Fitting a nanobody to a mixed surface on a KH-domain protein

How do you cover a greasy patch when charged residues lie right beside it? On this target, a putative RNA-binding protein containing a KH domain, the site spans a helix and nearby loops, where leucines and prolines mingle with arginines and an aspartate. A binder has to shield the hydrocarbon from water without stranding the polar groups.

The target sequence: MSLTPTQRRYLRTLTHDLRPVILLGAKGATDAVAKELGNALDQHELVKIRLSGGDKDERQAQIDFLIAGTGAESIQQIGHVVVLFRRNNDDPKLALPR

The starting binder, a nanobody of 118 residues: QVQLVEYGGGSVQAGGYLRLSCVASGSISSFAAMGWYRQAPGKERELVASILSSGSTFYADSVKGRFTISRDNAKNTVYLQMNSLKPEDTAVYYCAALKPGYGLDFYWGQGTQVTVSS

Structure prediction before any mutation:
């Protein structure tokens, strides 16, 4: 089930207080990183990732790959940082507005 | 361990007001956010209002213009001023605190009952 606009707005208010849980290296977004991201999403639901260098197209490709590999939603992208969200329906972690 | 204790619940008639307070056992400036959630019988817990460490606030649409969240760091206390109360505001109100980090961890108070009679 996708996030409501109110839920997205709330999540954006929290992104400043996240530390990156994953830092992409020279290899960029790999299957191993997507697996690591899946585990982080299960644990936290809302996670921050530092993307590897490159231009905007390369950074977007990294994001697209990770979204495809995890089913996460993008909440915010600023520079080399993206914040992704995936609900843990079995064990919800964050209390979201309606 | 974070402990949160709510005060100020009670019964009032529609159109009335209440002020809730939440006292934290530690410094509230160390949290990413503090806020108030509420849960009516048979319903899911929902966000009412949140105040970030920056001082920025977030309100549910259903309470905008009627409720005000504020904080007093010296007293380690967060307040919810509830004006123009309606029967649909009847719920248990919970204080919450969010710790910053690689994820955001919620800590909850025990709740305080608010009942608004028509």
């Amino acid at each position: 089930m996708s996030l409501t606009p109110t839920q997205r707005r709330y999540l954006r208010t929290l992104t400043h207080d996240l530390r990156p849980v994953i830092l992409l290296g020279a290899k960029g977004a790999t299957d191993a990183v997507a697996k690591e991201l899946g585990n982080a999403l299960d644990q936290h639901e809302l996670v921050k990732i530092r993307l590897s260098g490159g231009d905007k197209d390369e950074r977007q490709a990294q994001i697209d790959f990770l979204i495809a590999g995890t089913g996460a939603e993008s909440i915010q992208q600023i520079g080399h940082v993206v914040v992704l969200f995936r609900r843990n329906n079995d064990d919800p972690k964050l209390a979201l507005p309606r | 361990q974070v402990q949160l204790v709510e005060y100020g619940g009670g019964s009032v008639q529609a159109g009335g007001y209440l002020r809730l307070s939440c006292v934290a056992s530690g410094s509230i400036s160390s949290f990413a956010a503090m806020g108030w959630y509420r849960q009516a019988p048979g319903k899911e817990r929902e966000l009412v209002a949140s105040i970030l460490s920056s001082g920025s606030t977030f309100y549910a649409d259903s309470v905008k213009g009627r409720f005000t969240i504020s904080r007093d760091n010296a007293k380690n206390t967060v307040y919810l001023q509830m004006n123009s109360l309606k029967p649909e505001d009847t719920a248990v109100y919970y204080c919450a605190a969010l710790k910053p980090g690689y994820g955001l961890d919620f800590y909850w108070g025990q709740g305080t009952q608010v009942t608004v009679s028509s």

Every structure here is a prediction, and every binding outcome is judged from those models, with nothing measured. Residues are numbered sequentially along each chain, without an antibody numbering scheme. Each mutant is built on the best design so far, which we call the template.

We begin with L104N, which is predicted to bind far more loosely than the template. Leu104, in the binder's CDR3 loop, rests against the target's Leu14 and Leu18, whereas the asparagine mutant cannot be placed with confidence. An amide is probably a poor partner for these leucines, which offer no side-chain hydrogen bonds to replace those it makes with water.

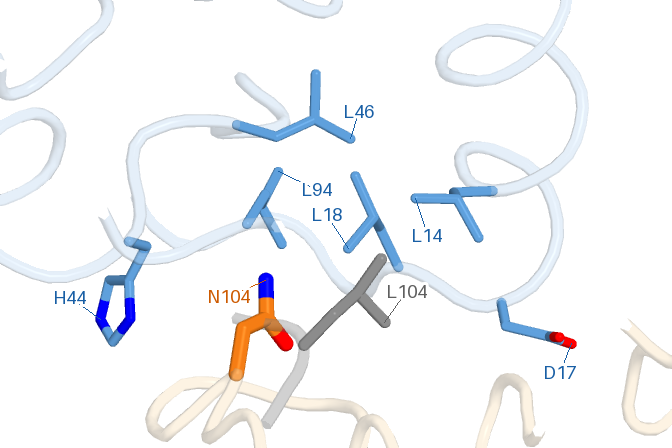
L104N near the target's Leu14 and Leu18, with the old side chain gray, the new one orange and target residues blue. These views use one predicted model apiece and draw its polar contacts as dashes; the description keeps to bonds found in a majority of the models.

Next comes L52P/Y102W/L104R, and predicted affinity worsens. In the template, CDR2's Leu52 touches the target's Thr13, and CDR3's Tyr102 lies across the target's Arg19, Pro20 and Val21. The mutant has no reliable binding geometry. Putting a charge at the leucine-facing position 104 could be costly, but the three substitutions cannot be separated here.

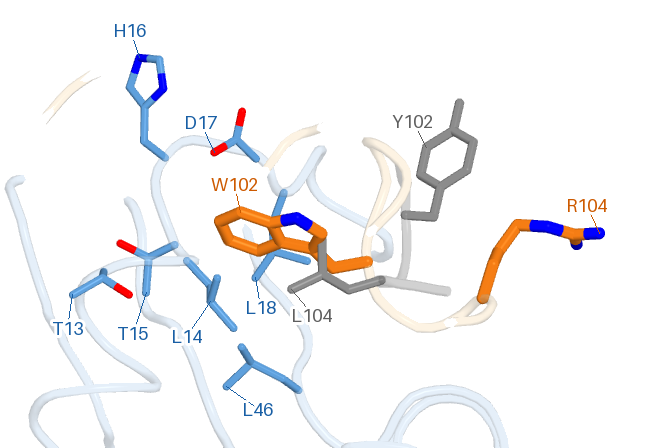
Y102W and L104R laid onto the template's pose, near the target's Leu14, Asp17 and Leu18.

Introduced into the binder, F58I/L98F/G101D severely compromises computed affinity. Phe58 in CDR2 normally spans the target's Thr6, Arg9, Tyr10 and Pro97. In CDR3, Leu98 meets the target's Leu14, and Gly101 hydrogen-bonds backbone to backbone with its Asp17 and Arg19. The mutant finds no convincing pose, and lost aromatic surface, crowding or the new charge could each contribute.

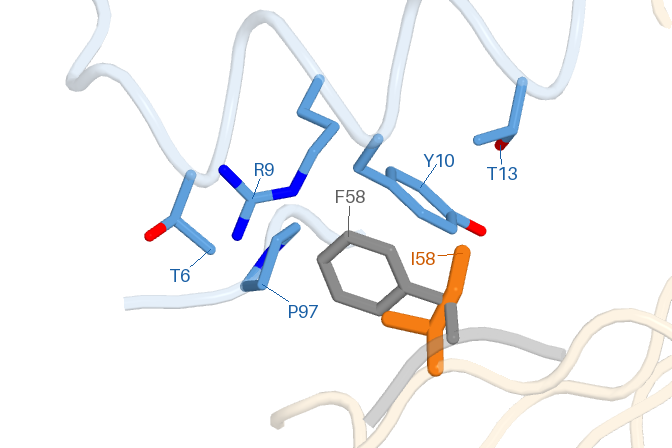
F58I beside the target's Thr6, Arg9, Tyr10 and Pro97.

Against the template, Y102M is predicted to be weaker. Methionine keeps the contact with the target's Val21 but lets go of Arg19 and Pro20, and the binder's Gly101 loses its backbone bond to Asp17. A flexible chain apparently cannot replace the flat tyrosine ring, a shape well suited to lying against proline and arginine.

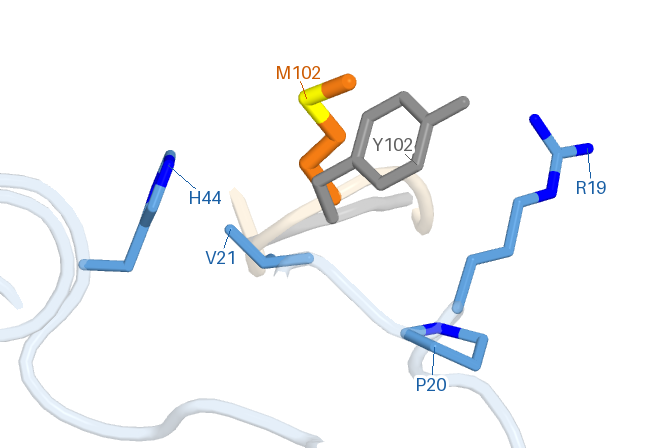
Y102M with the target's Arg19, Pro20 and Val21.

Placed in the template, G101K shifts modelled binding sharply for the worse. Glycine's backbone bonds to the target's Asp17 and Arg19 give way to an uncertain pose. Lysine brings a positive charge close to Arg19, so repulsion is one possible cause, though the model cannot confirm it.

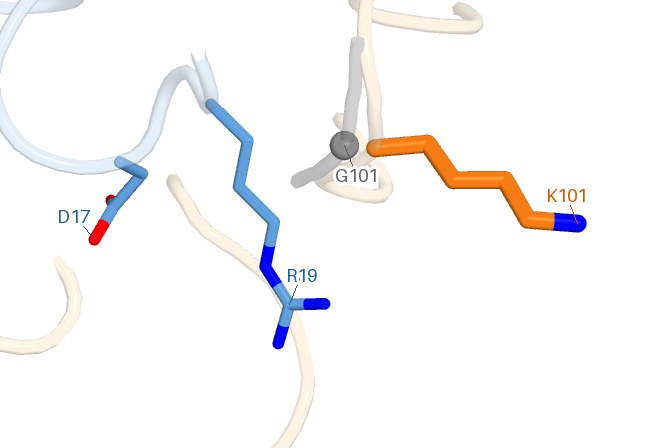
G101K near the target's Asp17 and Arg19.

The mutant A32R/F58A/Y102D is predicted to be much looser than the template. It replaces the small CDR1 alanine touching the target's Asp17 and removes the rings at binder positions 58 and 102. Opposite charges might seem inviting near the target's Asp17 and Arg19, but no dependable complex emerges. Losing so much aromatic packing may outweigh any attraction.

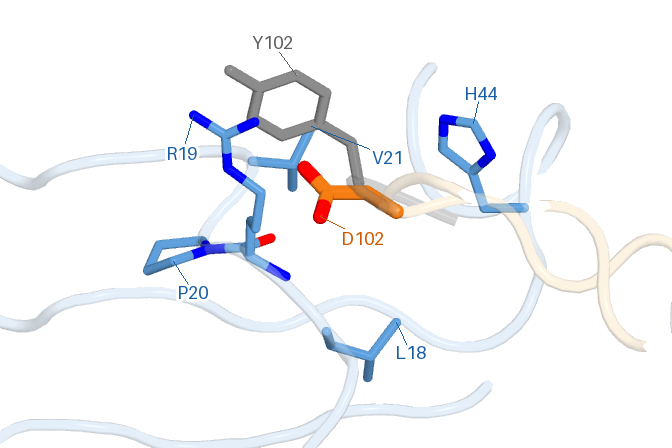
Y102D laid onto the template's pose, beside the target's Arg19, Pro20 and Val21.

With F106W, computed affinity falls a long way. The CDR3 residue Phe106 sits against Leu94 and Ala95 in the target's C-terminal loop, and with tryptophan the model no longer settles on a pose. Both side chains are aromatic, which suggests that the fused rings are too wide for this spot.

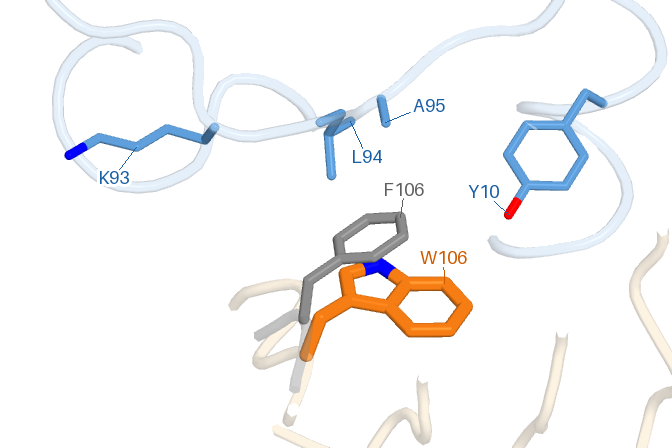
F106W beside the target's Leu94 and Ala95.

Introducing S53N/G101P/F106W greatly weakens predicted affinity, and the placement is again unreliable. Ser53 in CDR2 only grazes the target's Asp17, while proline at binder position 101 has no backbone NH to donate. Since F106W is very damaging by itself, we learn little about its companions.

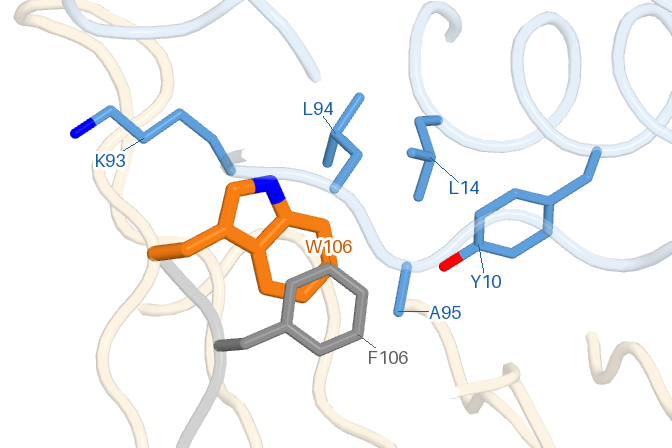
F106W in the triple mutant, near the target's Tyr10, Leu94 and Ala95.

On its own, Y102W comes out weaker than the template in the prediction. Tyrosine's fit over the target's Arg19, Pro20 and Val21 has no trustworthy counterpart in the mutant. Taken with the methionine result, this suggests that tyrosine's particular shape or hydroxyl matters, beyond being large and hydrophobic.

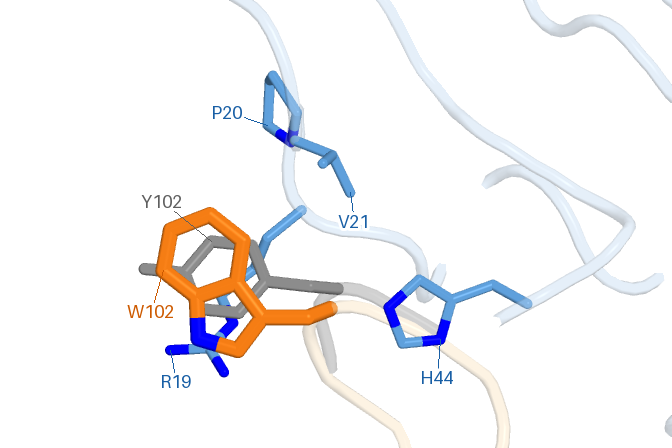
Y102W with the target's Arg19, Pro20 and Val21.

Putting S53K into the template shifts predicted binding favorably. Where serine scarcely reaches the target's Asp17, the longer lysine forms a salt bridge with it. That charge pairing is the likely source of the gain, and this mutant becomes the template.

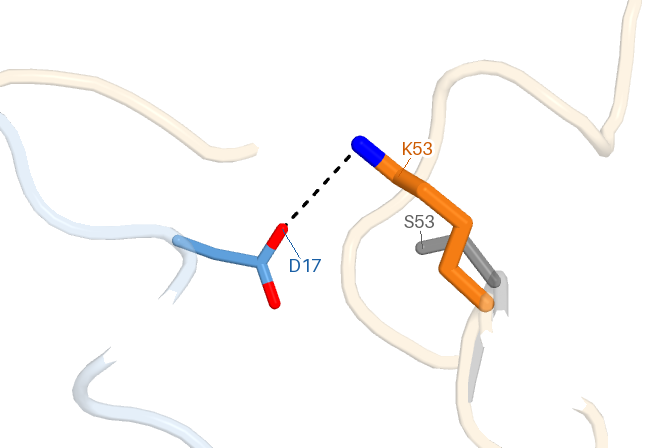
S53K and the target's Asp17.

Next door, L52T is predicted to bind more tightly than the new template. Threonine rests on the target's Thr13 just as leucine does, so the contacts do not explain the difference. Thr52 is carried forward alongside Lys53.

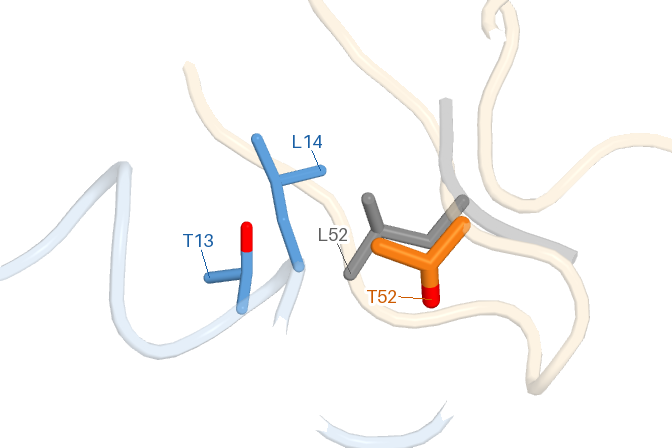
L52T near the target's Thr13 and Leu14.

For L104P, modelled affinity worsens greatly. Proline keeps the target's Leu14 but trades Leu18 for Leu46 and Leu94. The binder's Glu46 and Asp61 pick up contacts, yet its Lys53 salt bridge, its Thr52 packing and the bond from its Tyr37 to the target's Ala95 backbone all disappear. Proline is nonpolar, but its short, rigid ring seems to change how the whole nanobody sits.

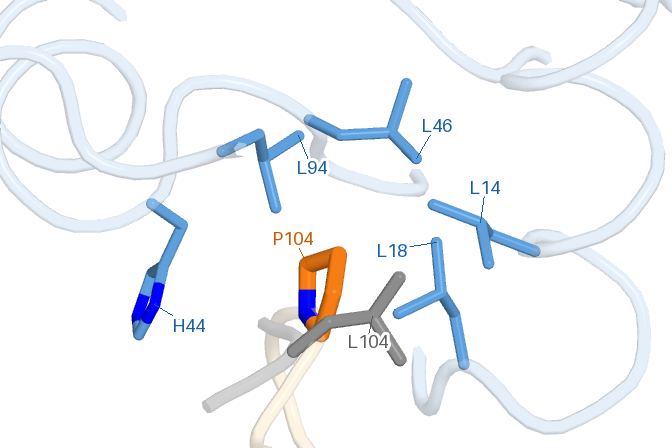
L104P among the target's Leu14, Leu18, Leu46 and Leu94.

Built into the binder, K99D/L104P/F106Y gives a badly compromised predicted affinity. CDR3 position 99 has no lasting target contact with either side chain. Tyr106 retains the target's Leu94 and hydrogen-bonds to the Ala95 backbone, but Pro104 leaves Leu14 and Leu18 for His44 and Leu94. The binder also loses the links from Tyr37 to Tyr10, Lys53 to Asp17 and Tyr102 to Pro20. Proline, already harmful alone, is the main suspect.

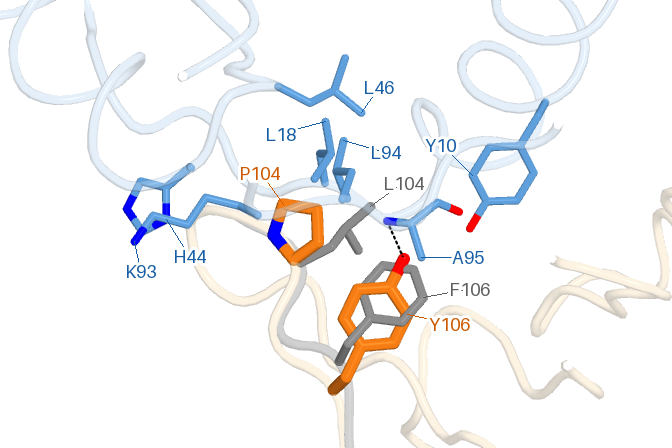
F106Y and L104P near the target's His44, Leu46, Leu94 and Ala95.

Compared with the template, K99D/P100V/L104P is computed to be far weaker. Valine at CDR3 position 100 keeps proline's contact with the target's Asp17 and adds Leu18, while Asp99 stays uninvolved. Pro104 now meets the target's His44, Leu46 and Leu94, and again the Lys53 salt bridge and Tyr102's contact with Pro20 vanish. Any benefit from valine may be masked by Pro104.

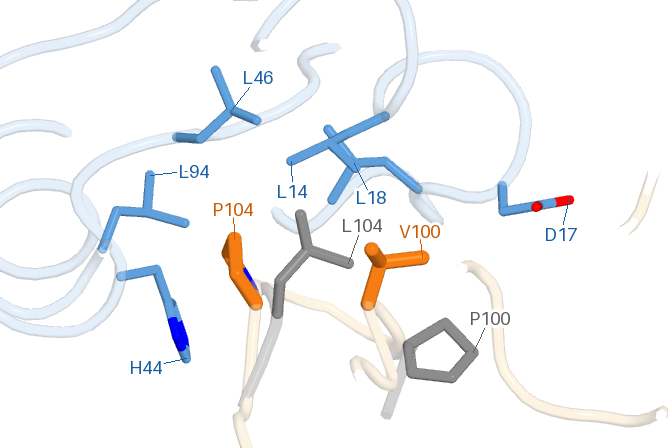
L104P and P100V near the target's Asp17, Leu18, Leu46 and Leu94.

Added to the template, A32S/K53R/G101S moves predicted binding unfavorably. Ser32 still touches the target's Asp17, and Arg53 preserves the salt bridge. Ser101, however, only brushes the target's Arg19, where glycine makes a backbone bond. The binder's Pro100 and Tyr102 also slip off Asp17 and Pro20, respectively. The trouble appears to lie in CDR3, although no substitution is isolated.

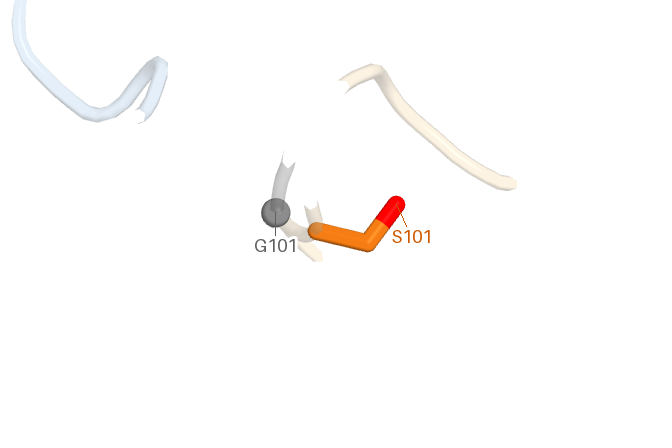
G101S, with no target residue close enough to be drawn.

The combination A32N/T52L/P100A is predicted to be tighter than the template. Asn32 adds a hydrogen bond to the target's Asp17, a natural pairing of amide and carboxylate, and Ala100 keeps touching that residue. The restored Leu52 only skims the target's Thr13 and Leu14.

The framework gains too. The binder's Leu47 bonds backbone to backbone with the target's Leu96, and its Asp61 hydrogen-bonds to Thr6 and forms a salt bridge with Arg9. Meanwhile, Lys53 loses its salt bridge, and Tyr37's bond and Phe106's packing with the target's Ala95 both go. The gain belongs to the set as a whole, which becomes the template.

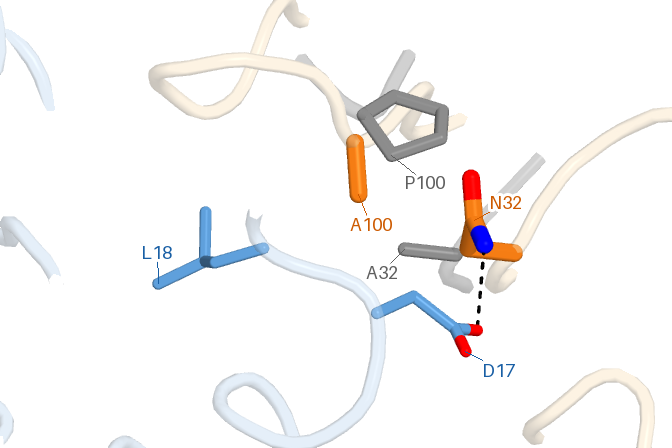
P100A and A32N near the target's Asp17 and Leu18.

With S56I/A100V/F106Y, predicted affinity improves. Position 56 in CDR2 makes no sustained target contact before or after. Val100 reaches the target's Leu18 as well as Asp17, and Tyr106 keeps Leu94 while bonding to the Ala95 backbone. Both made these contacts in the Pro104 mutants, but here the binder retains Leu104.

In the framework, Ala60 gains the target's Pro97 and Asp61 a backbone bond with Arg98. Lost are Tyr37's bond to Tyr10, Asp61's salt bridge to Arg9 and Leu104's contact with Leu18. Extra packing and a well-placed hydroxyl plausibly help, though neither is tested alone. All three substitutions join the template.

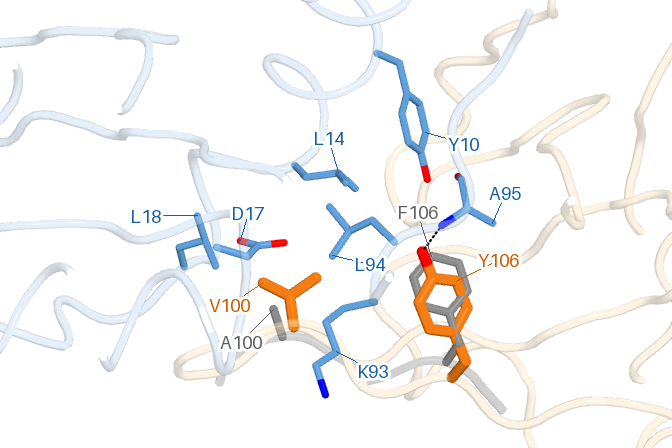
F106Y and A100V near the target's Asp17, Leu18, Leu94 and Ala95.

Introduced into this binder, G101Y leaves computed affinity about the same. Tyrosine keeps the backbone bond to the target's Arg19 and also packs against that residue. The binder's Asp61 regains its salt bridge to Arg9, but Tyr102 loses a hydrogen bond to Arg19, so gains and losses may cancel. A large side chain evidently can fit here, at least in this template, which keeps Gly101.

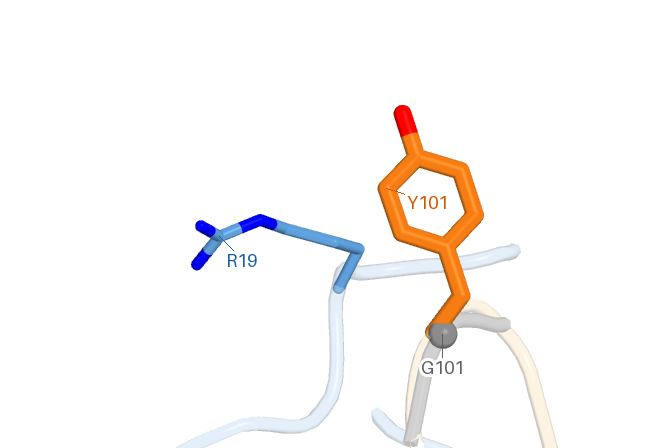
G101Y and the target's Arg19.

The best design overall carries A32N/S53K/S56I/P100V/F106Y relative to the start. It is predicted to bind far better, with a confidently modelled interface.

Its sequence: QVQLVEYGGGSVQAGGYLRLSCVASGSISSFNAMGWYRQAPGKERELVASILKSGITFYADSVKGRFTISRDNAKNTVYLQMNSLKPEDTAVYYCAALKVGYGLDYYWGQGTQVTVSS

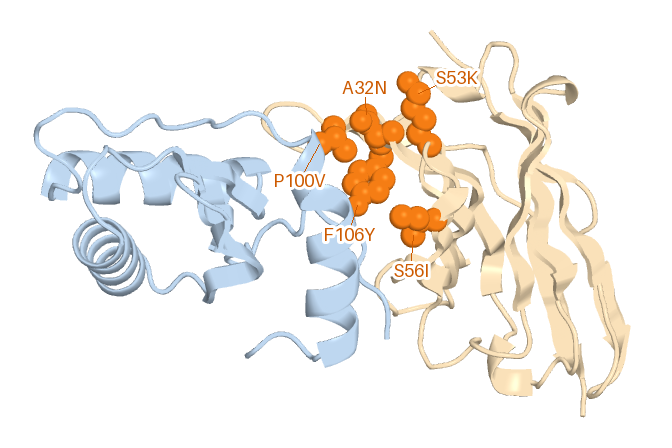
The final complex, with the target pale blue, the binder pale orange and side chains that differ from the start as orange spheres.

So what does this target want? The predictions favor a CDR3 with leucine at 104 against the target's Leu14 and Leu94, and tyrosine at 102 across its Arg19, Pro20 and Val21. Binder position 101 should preserve the backbone bond to Arg19, as glycine and tyrosine do. Valine at 100 and tyrosine at 106 suit the target's Leu18 and Ala95 backbone, respectively, though their support comes from combined substitutions.

The target's Asp17 appears to welcome a polar partner, first the binder's Lys53 and, in the final model, Asn32. Elsewhere, the binder's Phe58 and Leu47 cover the target's Tyr10 and Pro97, its Asp61 bonds to Thr6 and Arg98, and its Glu44 and Glu46 pair with Arg87 and Arg98.

The models discourage asparagine or proline at 104, methionine or tryptophan at 102, tryptophan at 106 and lysine at 101. They favor keeping the close-fitting nonpolar contacts and adding polar groups where the target has a partner within reach.